Student: A phenylalanine sits among the strands of our target, a DUF3168 domain-containing protein from Actinomycetes, in a site otherwise rich in polar and charged residues. How does the starting nanobody meet it?

The target sequence is: MTDARESADHVSVHLTDCGHQDAGAVFGVLEAVFPEAGPPRSETSPGAPGAGPMIWCMTVDTRTRLGEGAAQPGRASLSGTVTADLFGAADPVRQVKEELERAFAAELRGHVSGEHEMELRLRLATRTGS

The starting nanobody is: QVQLVESGGGLVQSGDSLRLSCTASGRISNFFFIGWYRQAPGKRRELVADITRLGLIDYADSVKGRFTISRDNTKDTVYLQMNSLKPEDTAVYYCNALDRSSDELYWGKGTQVTVSS

This is the structural model for those sequences.
Amino acid sequence: MTDARESADHVSVHLTDCGHQDAGAVFGVLEAVFPEAGPPRSETSPGAPGAGPMIWCMTVDTRTRLGEGAAQPGRASLSGTVTADLFGAADPVRQVKEELERAFAAELRGHVSGEHEMELRLRLATRTGS
Amino acid sequence: QVQLVESGGGLVQSGDSLRLSCTASGRISNFFFIGWYRQAPGKRRELVADITRLGLIDYADSVKGRFTISRDNTKDTVYLQMNSLKPEDTAVYYCNALDRSSDELYWGKGTQVTVSS
């Protein structure tokens, strides 16, 4: 089943506790490095008009990564903090975590590792420069 | 495609306990996460607790130490044990889950919890 092996390099990224602009900034960093990322998706709470989305989701495919020159998105700004959950196999999750750490200040809030899977929860904020 | 059905809500007194259940029409071991949000009148829906496929658990600060999430994969059911209930816990409690195969987020219809002083 060749298709099942391809999904082993995917990382599901879920963002919460943030607004649309901050979710876009985080996903923008990931899209710049992993060009095969799927389109972002979001969900609003039922029955709460004007409440904006509660969860932003993207699937990252780590098999294709842009080279060093193209993979220089630089630091990115957030207006607040973002909670990011990463789900996938250990090596792809580590790759996504490393790119987020390069672009943002990242605090590990939780993790669980299995033999074939890893789950990480990060809190992201703007890196302070000087 | 996935249905989530909550049960166990009701009217209780401050200090009482309740246990909510959420049963899925599909296998909960196939979800990225399953958990609980709540919404009080005039407020935004907020996370109460969730549990991921591998067992990573999160709680809202306001419920830590009082609420416990657990699951039974053989019954496709997640539970929220709510102890030491307070009037500020009054809300509609919604089960939600993100299915790994469809990448779709599902919500239940909610169950009312009312805590009188």

Tutor: All the structures and outcomes here are computed predictions, not measurements. That residue is target Phe87, and binder Phe32 and Thr52 both rest against it. The binder's CDR2 loop also covers target Val112 and Glu119, while CDR3 reaches target Arg41 and Glu43. Numbering is sequential along each chain, with no antibody scheme.

Student: The first round makes the mutation Ile28→Leu in the binder's CDR1. Is this variant a stronger binder?

Tutor: Yes, it is predicted to be stronger. Neither side chain keeps a steady contact with the target. Binder Leu56 gains packing against target Arg121, but the contacts don't explain how the swap helps. This variant becomes the parent sequence, on which new mutations are made and against which they are judged.

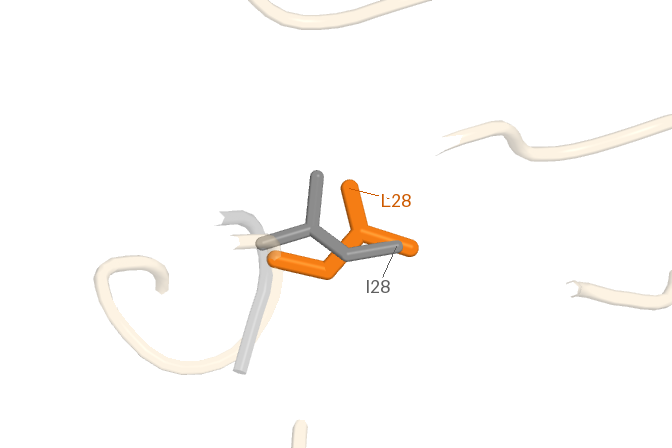
Ile28→Leu, with the old side chain gray and the new one orange; target residues are blue in close-ups, though none is near enough to appear here. Each close-up shows one of several predicted models, with close polar atoms joined by dashes; the discussion ignores those that don't recur across predictions.

Student: In what direction, if any, would Phe32→Trp, Ile57→Pro and Arg100→Tyr together move binding?

Tutor: Downward, in the prediction. In CDR1, Trp32 keeps the phenylalanine's contacts with target Ser12, His14 and Phe87 and adds Arg5, to which Tyr100 in CDR3 makes a new backbone hydrogen bond. Position 57 in CDR2 only grazes target Arg121 either way. Bulk or proline's backbone restrictions may outweigh the added contacts, but no single mutation can be blamed.

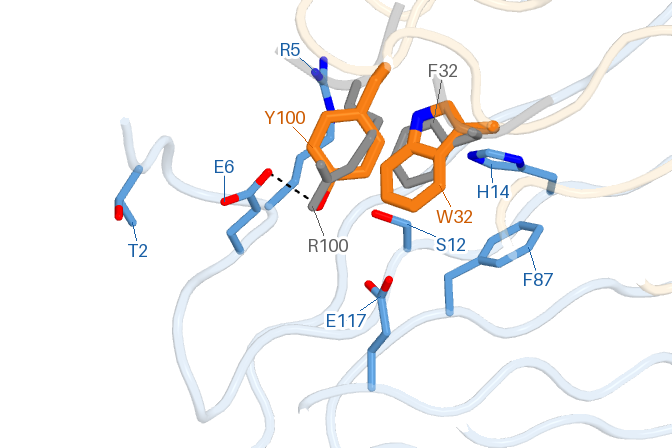
Phe32→Trp and Arg100→Tyr, with target residues including Arg5, Ser12, His14 and Phe87.

Student: Does Leu54→Lys, in CDR2, undermine what the parent sequence already does well?

Tutor: Yes, it is predicted to undermine it badly. Lysine keeps leucine's packing against target Val112, Glu117 and Glu119 and the backbone hydrogen bond to Glu119, and even adds a salt bridge to Glu117. Binder Leu56, however, loses target Arg121. Partly burying a charge beside the valine probably costs more than the bridge repays.

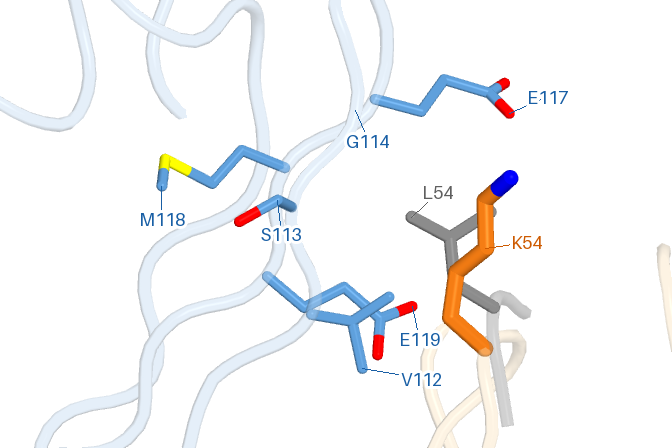
Leu54→Lys beside target Val112, Glu117 and Glu119.

Student: Would Asp103→Glu, in CDR3, likely compromise the binder's hold?

Tutor: Unlikely; the predicted hold tightens. Aspartate only brushes target Arg41 and Glu43, whereas glutamate forms a salt bridge with Arg41 and a hydrogen bond to target Thr59. The extra methylene seems to bring the same charge within reach of partners. Although binder Leu98 loses its packing against target His14, Glu103 joins the parent sequence.

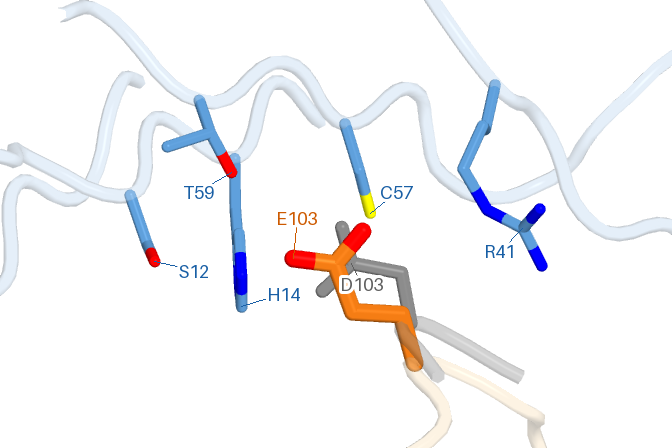
Asp103→Glu, with target residues including Arg41 and Thr59.

Student: Is the Glu103→Thr variant a stronger binder?

Tutor: No, it is predicted to be weaker. Threonine hydrogen-bonds to target Arg41 through both backbone and side chain, but gives up the salt bridge and the bond to target Thr59. Lost reach and charge plausibly outweigh gains elsewhere, so Glu103 stays.

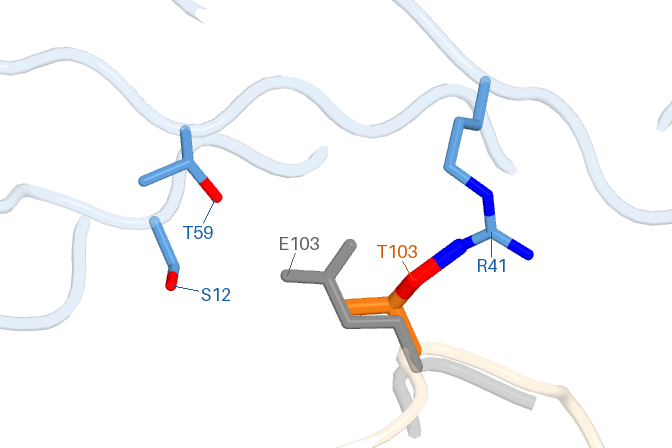
Glu103→Thr beside target Ser12, Arg41 and Thr59.

Student: Which way, if any, would Phe32→Tyr move binding?

Tutor: Downward, as modelled. The ring still lies against target Ser12, His14 and Phe87, and gains a hydrogen bond to Ser12. Meanwhile, binder Leu56 loses its packing against target Val112 and Arg121. Accommodating a hydroxyl in CDR1 may disturb the fit of CDR2.

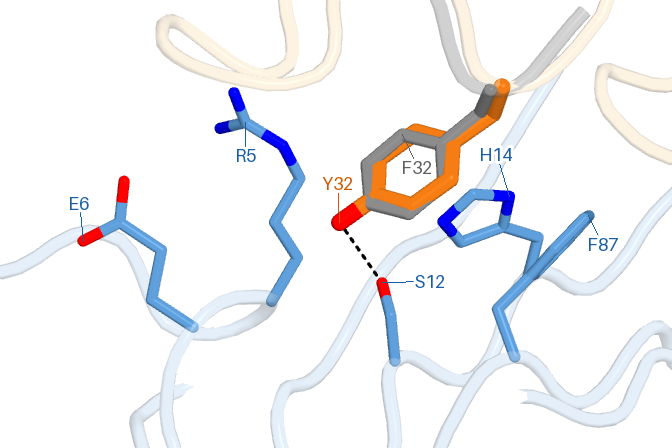
Phe32→Tyr beside target Ser12, His14 and Phe87.

Student: Does Leu56→Tyr, in CDR2, undermine the parent sequence?

Tutor: Yes, predicted binding falls sharply. Leucine lies across target Gly110, His111, Val112, Glu119 and Arg121. With tyrosine, the binder cannot be placed reliably, so there are no new contacts to interpret. The larger, rigid ring may simply not fit.

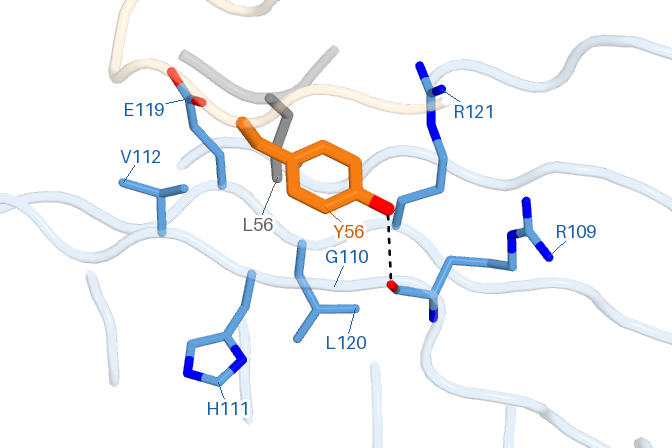
Leu56→Tyr, with target residues including Gly110, His111, Val112 and Arg121.

Student: Would Leu54→Phe likely compromise the hold?

Tutor: Yes, the predicted loss is large. Phenylalanine retains target Val112, Glu117 and Glu119, including the backbone hydrogen bond, but loses Met118. Nearby, binder Leu56 comes off target Arg121. This suggests that position 54 needs the appropriate shape as well as hydrophobicity.

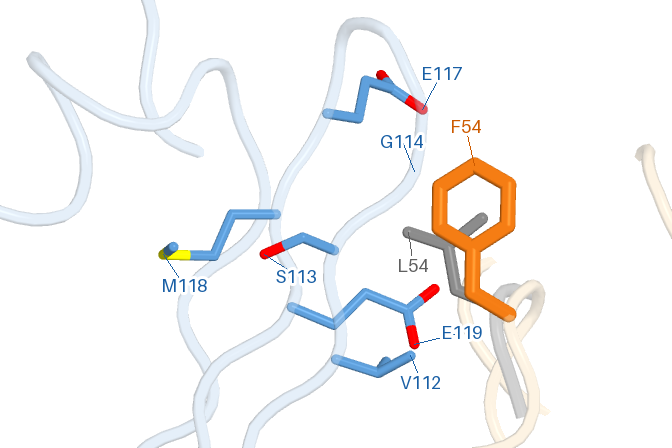
Leu54→Phe beside target Val112, Glu117, Met118 and Glu119.

Student: Is a variant with Phe33→Gly, Arg53→Lys and Ser102→Thr a stronger binder?

Tutor: No, it is expected to be weaker. Glycine removes the CDR1 ring that rests on target Ile55, while Lys53 preserves CDR2's salt bridge to target Glu117. In CDR3, Thr102 turns a glancing contact with target Arg41 into a backbone hydrogen bond, but binder Glu103 loses its bridge there. Either loss could matter; this round cannot separate them.

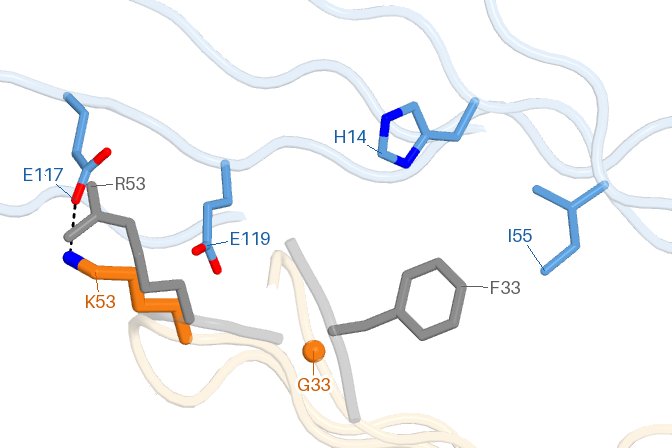
Arg53→Lys and Phe33→Gly, with target His14, Ile55, Glu117 and Glu119.

Student: In what direction, if any, would Asp50→Ser, Ser102→Thr and Glu104→Arg move binding?

Tutor: Upward, by prediction, though the contacts don't explain why. Ser50 in CDR2 drops a faint contact with target Arg121, and Thr102, like serine, only skims target Arg41. In CDR3, position 104 trades a slight contact with target Glu43 for a positive charge near Arg41, ordinarily repulsive. Binder Glu103 loses its salt bridge and its bond to target Thr59, gaining a backbone hydrogen bond to Arg41. All three mutations enter the parent sequence, with the credit belonging to the set.

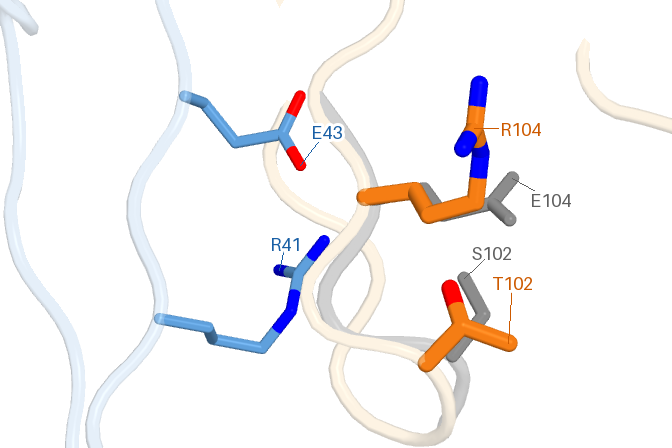
Glu104→Arg and Ser102→Thr beside target Arg41 and Glu43.

Student: Do Leu54→Phe, Asp58→Lys and Leu105→Phe undermine what the parent sequence does well?

Tutor: Yes, severely, according to the prediction. Phe54 adds target Phe87 and Gly114 but loses the backbone hydrogen bond to Glu119. Lys58 in CDR2 leaves the edge of target Arg121 to bond with target Thr16 and Asp17. Phe105 in CDR3 keeps target Glu43 and exchanges Met54 for Ser42, Ile55 and Cys57. Phe54 is a suspect, given its result alone, but the others may contribute.

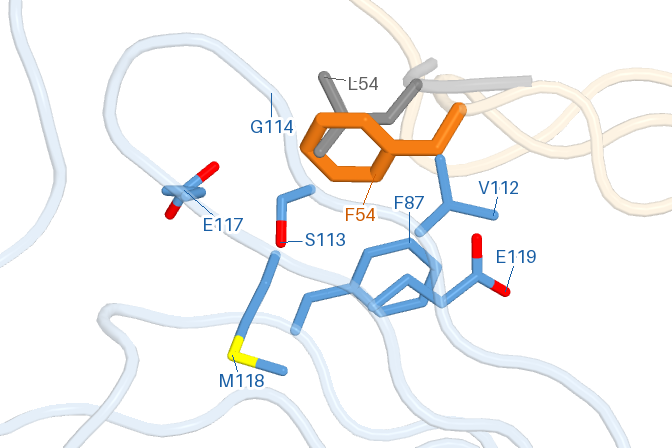
Leu54→Phe, with target residues including Phe87, Val112, Gly114 and Glu119.

Student: Would Phe32→His, Arg100→Tyr and Leu105→Asn likely compromise the hold?

Tutor: Yes, the computed hold is far weaker. His32 keeps target Phe87 but loses Ser12 and His14. Position 100 swaps a marginal contact with target Arg5 for one with Glu117, and Asn105 keeps target Glu43 while trading Met54 for Ile55. Binder Phe33, Leu54 and Leu56 also lose packing. Making two hydrophobic residues polar may loosen the whole interface.

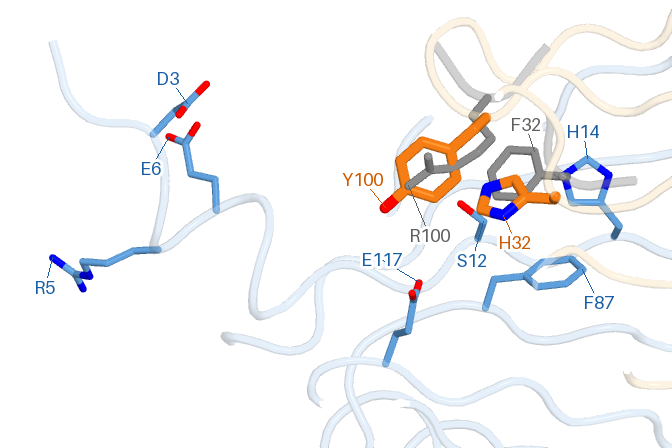
Phe32→His and Arg100→Tyr, with target residues including Arg5, Ser12, His14, Phe87 and Glu117.

Student: Is the Gly55→Ile variant a stronger binder?

Tutor: No, it is modelled as weaker. This CDR2 glycine lightly touches target Val112 and Glu119, and isoleucine only grazes Glu119, so the contacts explain little. Glycine may allow a turn that a branched residue strains.

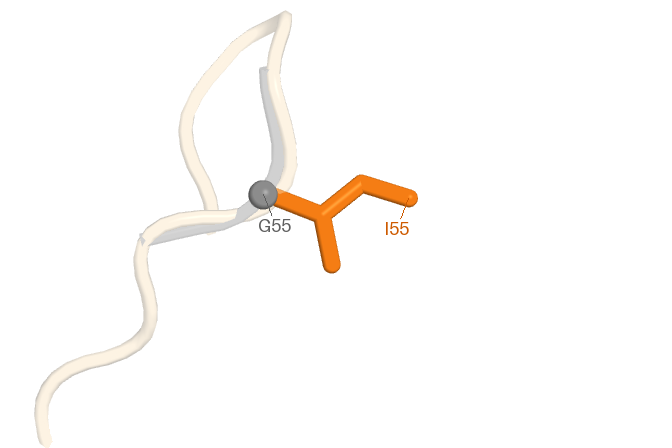
Gly55→Ile, with no target residue near enough to be drawn.

Student: Which way, if any, would Leu56→Pro move binding?

Tutor: Steeply downward, in the prediction. Leucine's packing against target Gly110, Val112 and Arg121 disappears, and the binder shifts. Binder Phe32, Thr52 and Leu54 lose target Ser12, Phe87 and Met118, respectively. Proline probably both lacks the reach and distorts the loop.

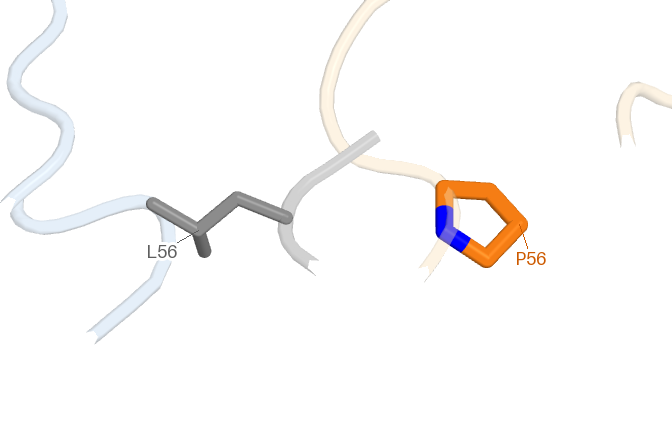
Leu56→Pro, with the old binder laid onto the new pose and no target residue near enough to be drawn.

Student: Do Leu56→Gly, Leu98→Ala and Arg100→Asn undermine the parent sequence?

Tutor: Yes, the prediction is far worse, and no trustworthy pose emerges. In the parent's CDR3, Leu98 only brushes target His14, Ile55 and Cys57, and Arg100 hardly reaches target Arg5. Stripping Leu56 of its packing side chain is thus a plausible cause, though it isn't isolated.

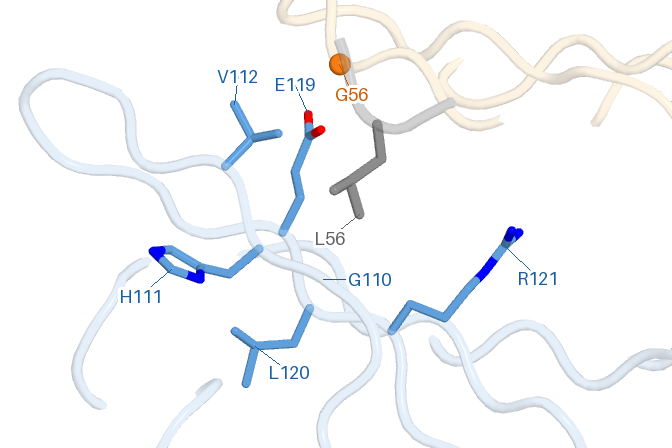
Leu56→Gly, with target residues including Gly110, Val112 and Arg121.

Student: Would Leu54→Ile likely compromise the hold?

Tutor: Unlikely; the predicted hold stays about the same. Isoleucine preserves the packing against target Val112, Glu117, Met118 and Glu119, keeps the backbone hydrogen bond, and adds target Ser113. An aliphatic side chain of the same size apparently serves equally well. The parent sequence keeps leucine.

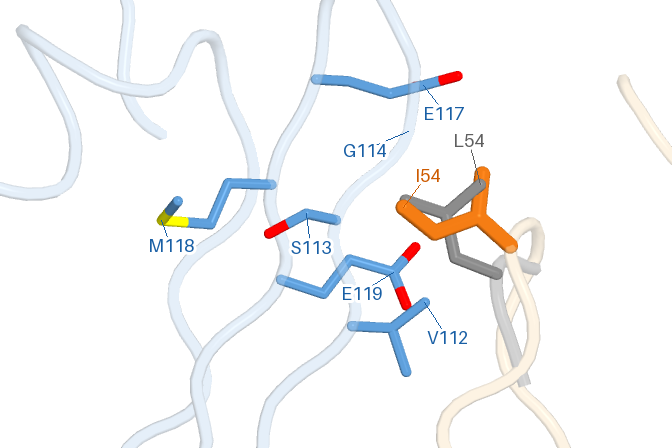
Leu54→Ile beside target Val112, Ser113, Glu117, Met118 and Glu119.

Student: Is a variant with Phe32→Val, Leu54→Lys and Ser101→Trp a stronger binder?

Tutor: No, it is predicted to be far weaker, and its placement is too uncertain to read contacts from. In the parent sequence, Phe32 covers target Ser12, His14 and Phe87, Leu54 sits against target Val112 and Glu117 through Glu119, and Ser101 in CDR3 has no lasting partner. Lys54 was already damaging alone, and losing the ring at position 32 may compound that, though each mutation's share is unknown.

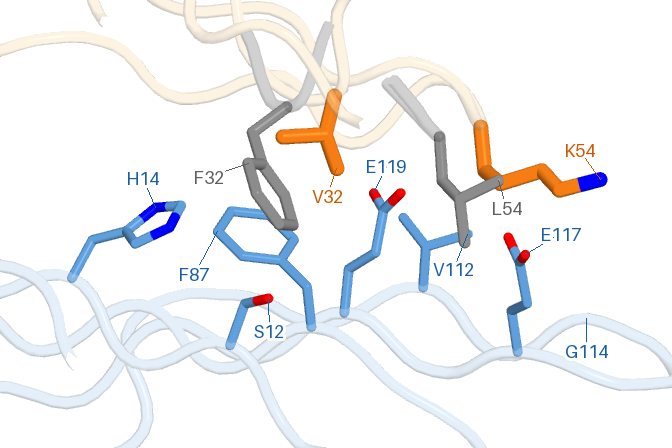
Leu54→Lys and Phe32→Val, with target residues including Ser12, His14, Phe87, Val112, Glu117 and Glu119.

Student: In what direction, if any, would Asp58→Ser move binding?

Tutor: In neither; predicted binding stays about where it is. Both side chains scarcely reach target Arg121, which suggests that the charge contributes little in this parent. Asp58 stays.

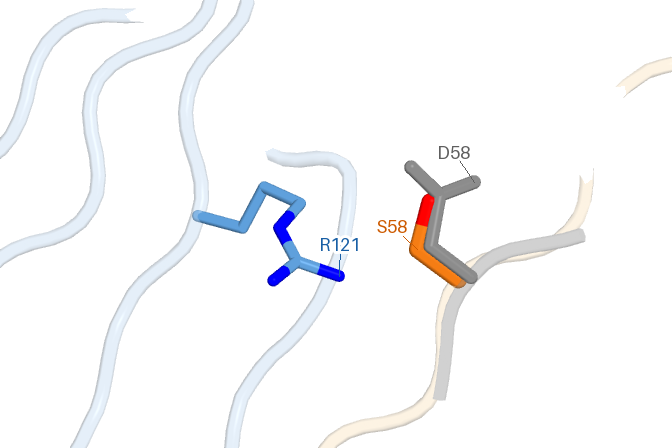
Asp58→Ser beside target Arg121.

Student: Which design comes out best overall?

Tutor: The parent sequence carrying Ile28→Leu, Asp50→Ser, Ser102→Thr, Asp103→Glu and Glu104→Arg. It is predicted to bind far better than the starting nanobody, and its interface is modelled with confidence.

Its sequence is: QVQLVESGGGLVQSGDSLRLSCTASGRLSNFFFIGWYRQAPGKRRELVASITRLGLIDYADSVKGRFTISRDNTKDTVYLQMNSLKPEDTAVYYCNALDRSTERLYWGKGTQVTVSS

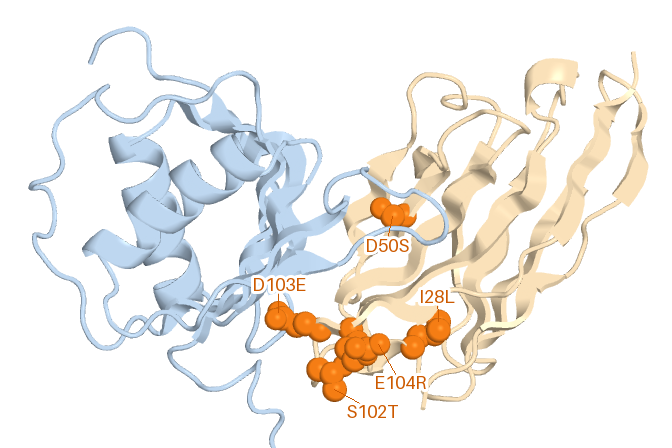
The whole final complex, with the target pale blue, the binder pale orange and the side chains that differ from the start as orange spheres.

Student: So what does this target want from a binder?

Tutor: The predictions favor keeping a closely fitted hydrophobic center. Binder position 54 does best with leucine or isoleucine against target Val112 and Glu117 through Glu119, with its backbone bonded to Glu119. Position 56 favors leucine across target Gly110, Val112 and Arg121, and glycine is preferred to isoleucine between the two. Position 32 favors phenylalanine against target Ser12, His14 and Phe87, although tyrosine is the only alternative tried alone.

Around that center, binder Thr52 meets target Phe87 and Glu119, binder Arg53 pairs with target Glu117, and binder Phe33 rests on target Ile55. Binder Tyr37, Leu105 and Trp107 gather on target Met54. No round isolates the value of these supporting residues.

The predicted gains come from outside the center. Glutamate at binder position 103, near target Arg41, beats aspartate and threonine, though its salt bridge is absent from the final design. Leu28 and the set of Ser50, Thr102 and Arg104 help for reasons the contacts leave open.

The predictions argue against lysine or phenylalanine at position 54, tyrosine or proline at 56, and an added hydroxyl at 32. At these central positions, they favor preserving size, shape and nonpolar character over gaining an extra hydrogen bond or salt bridge.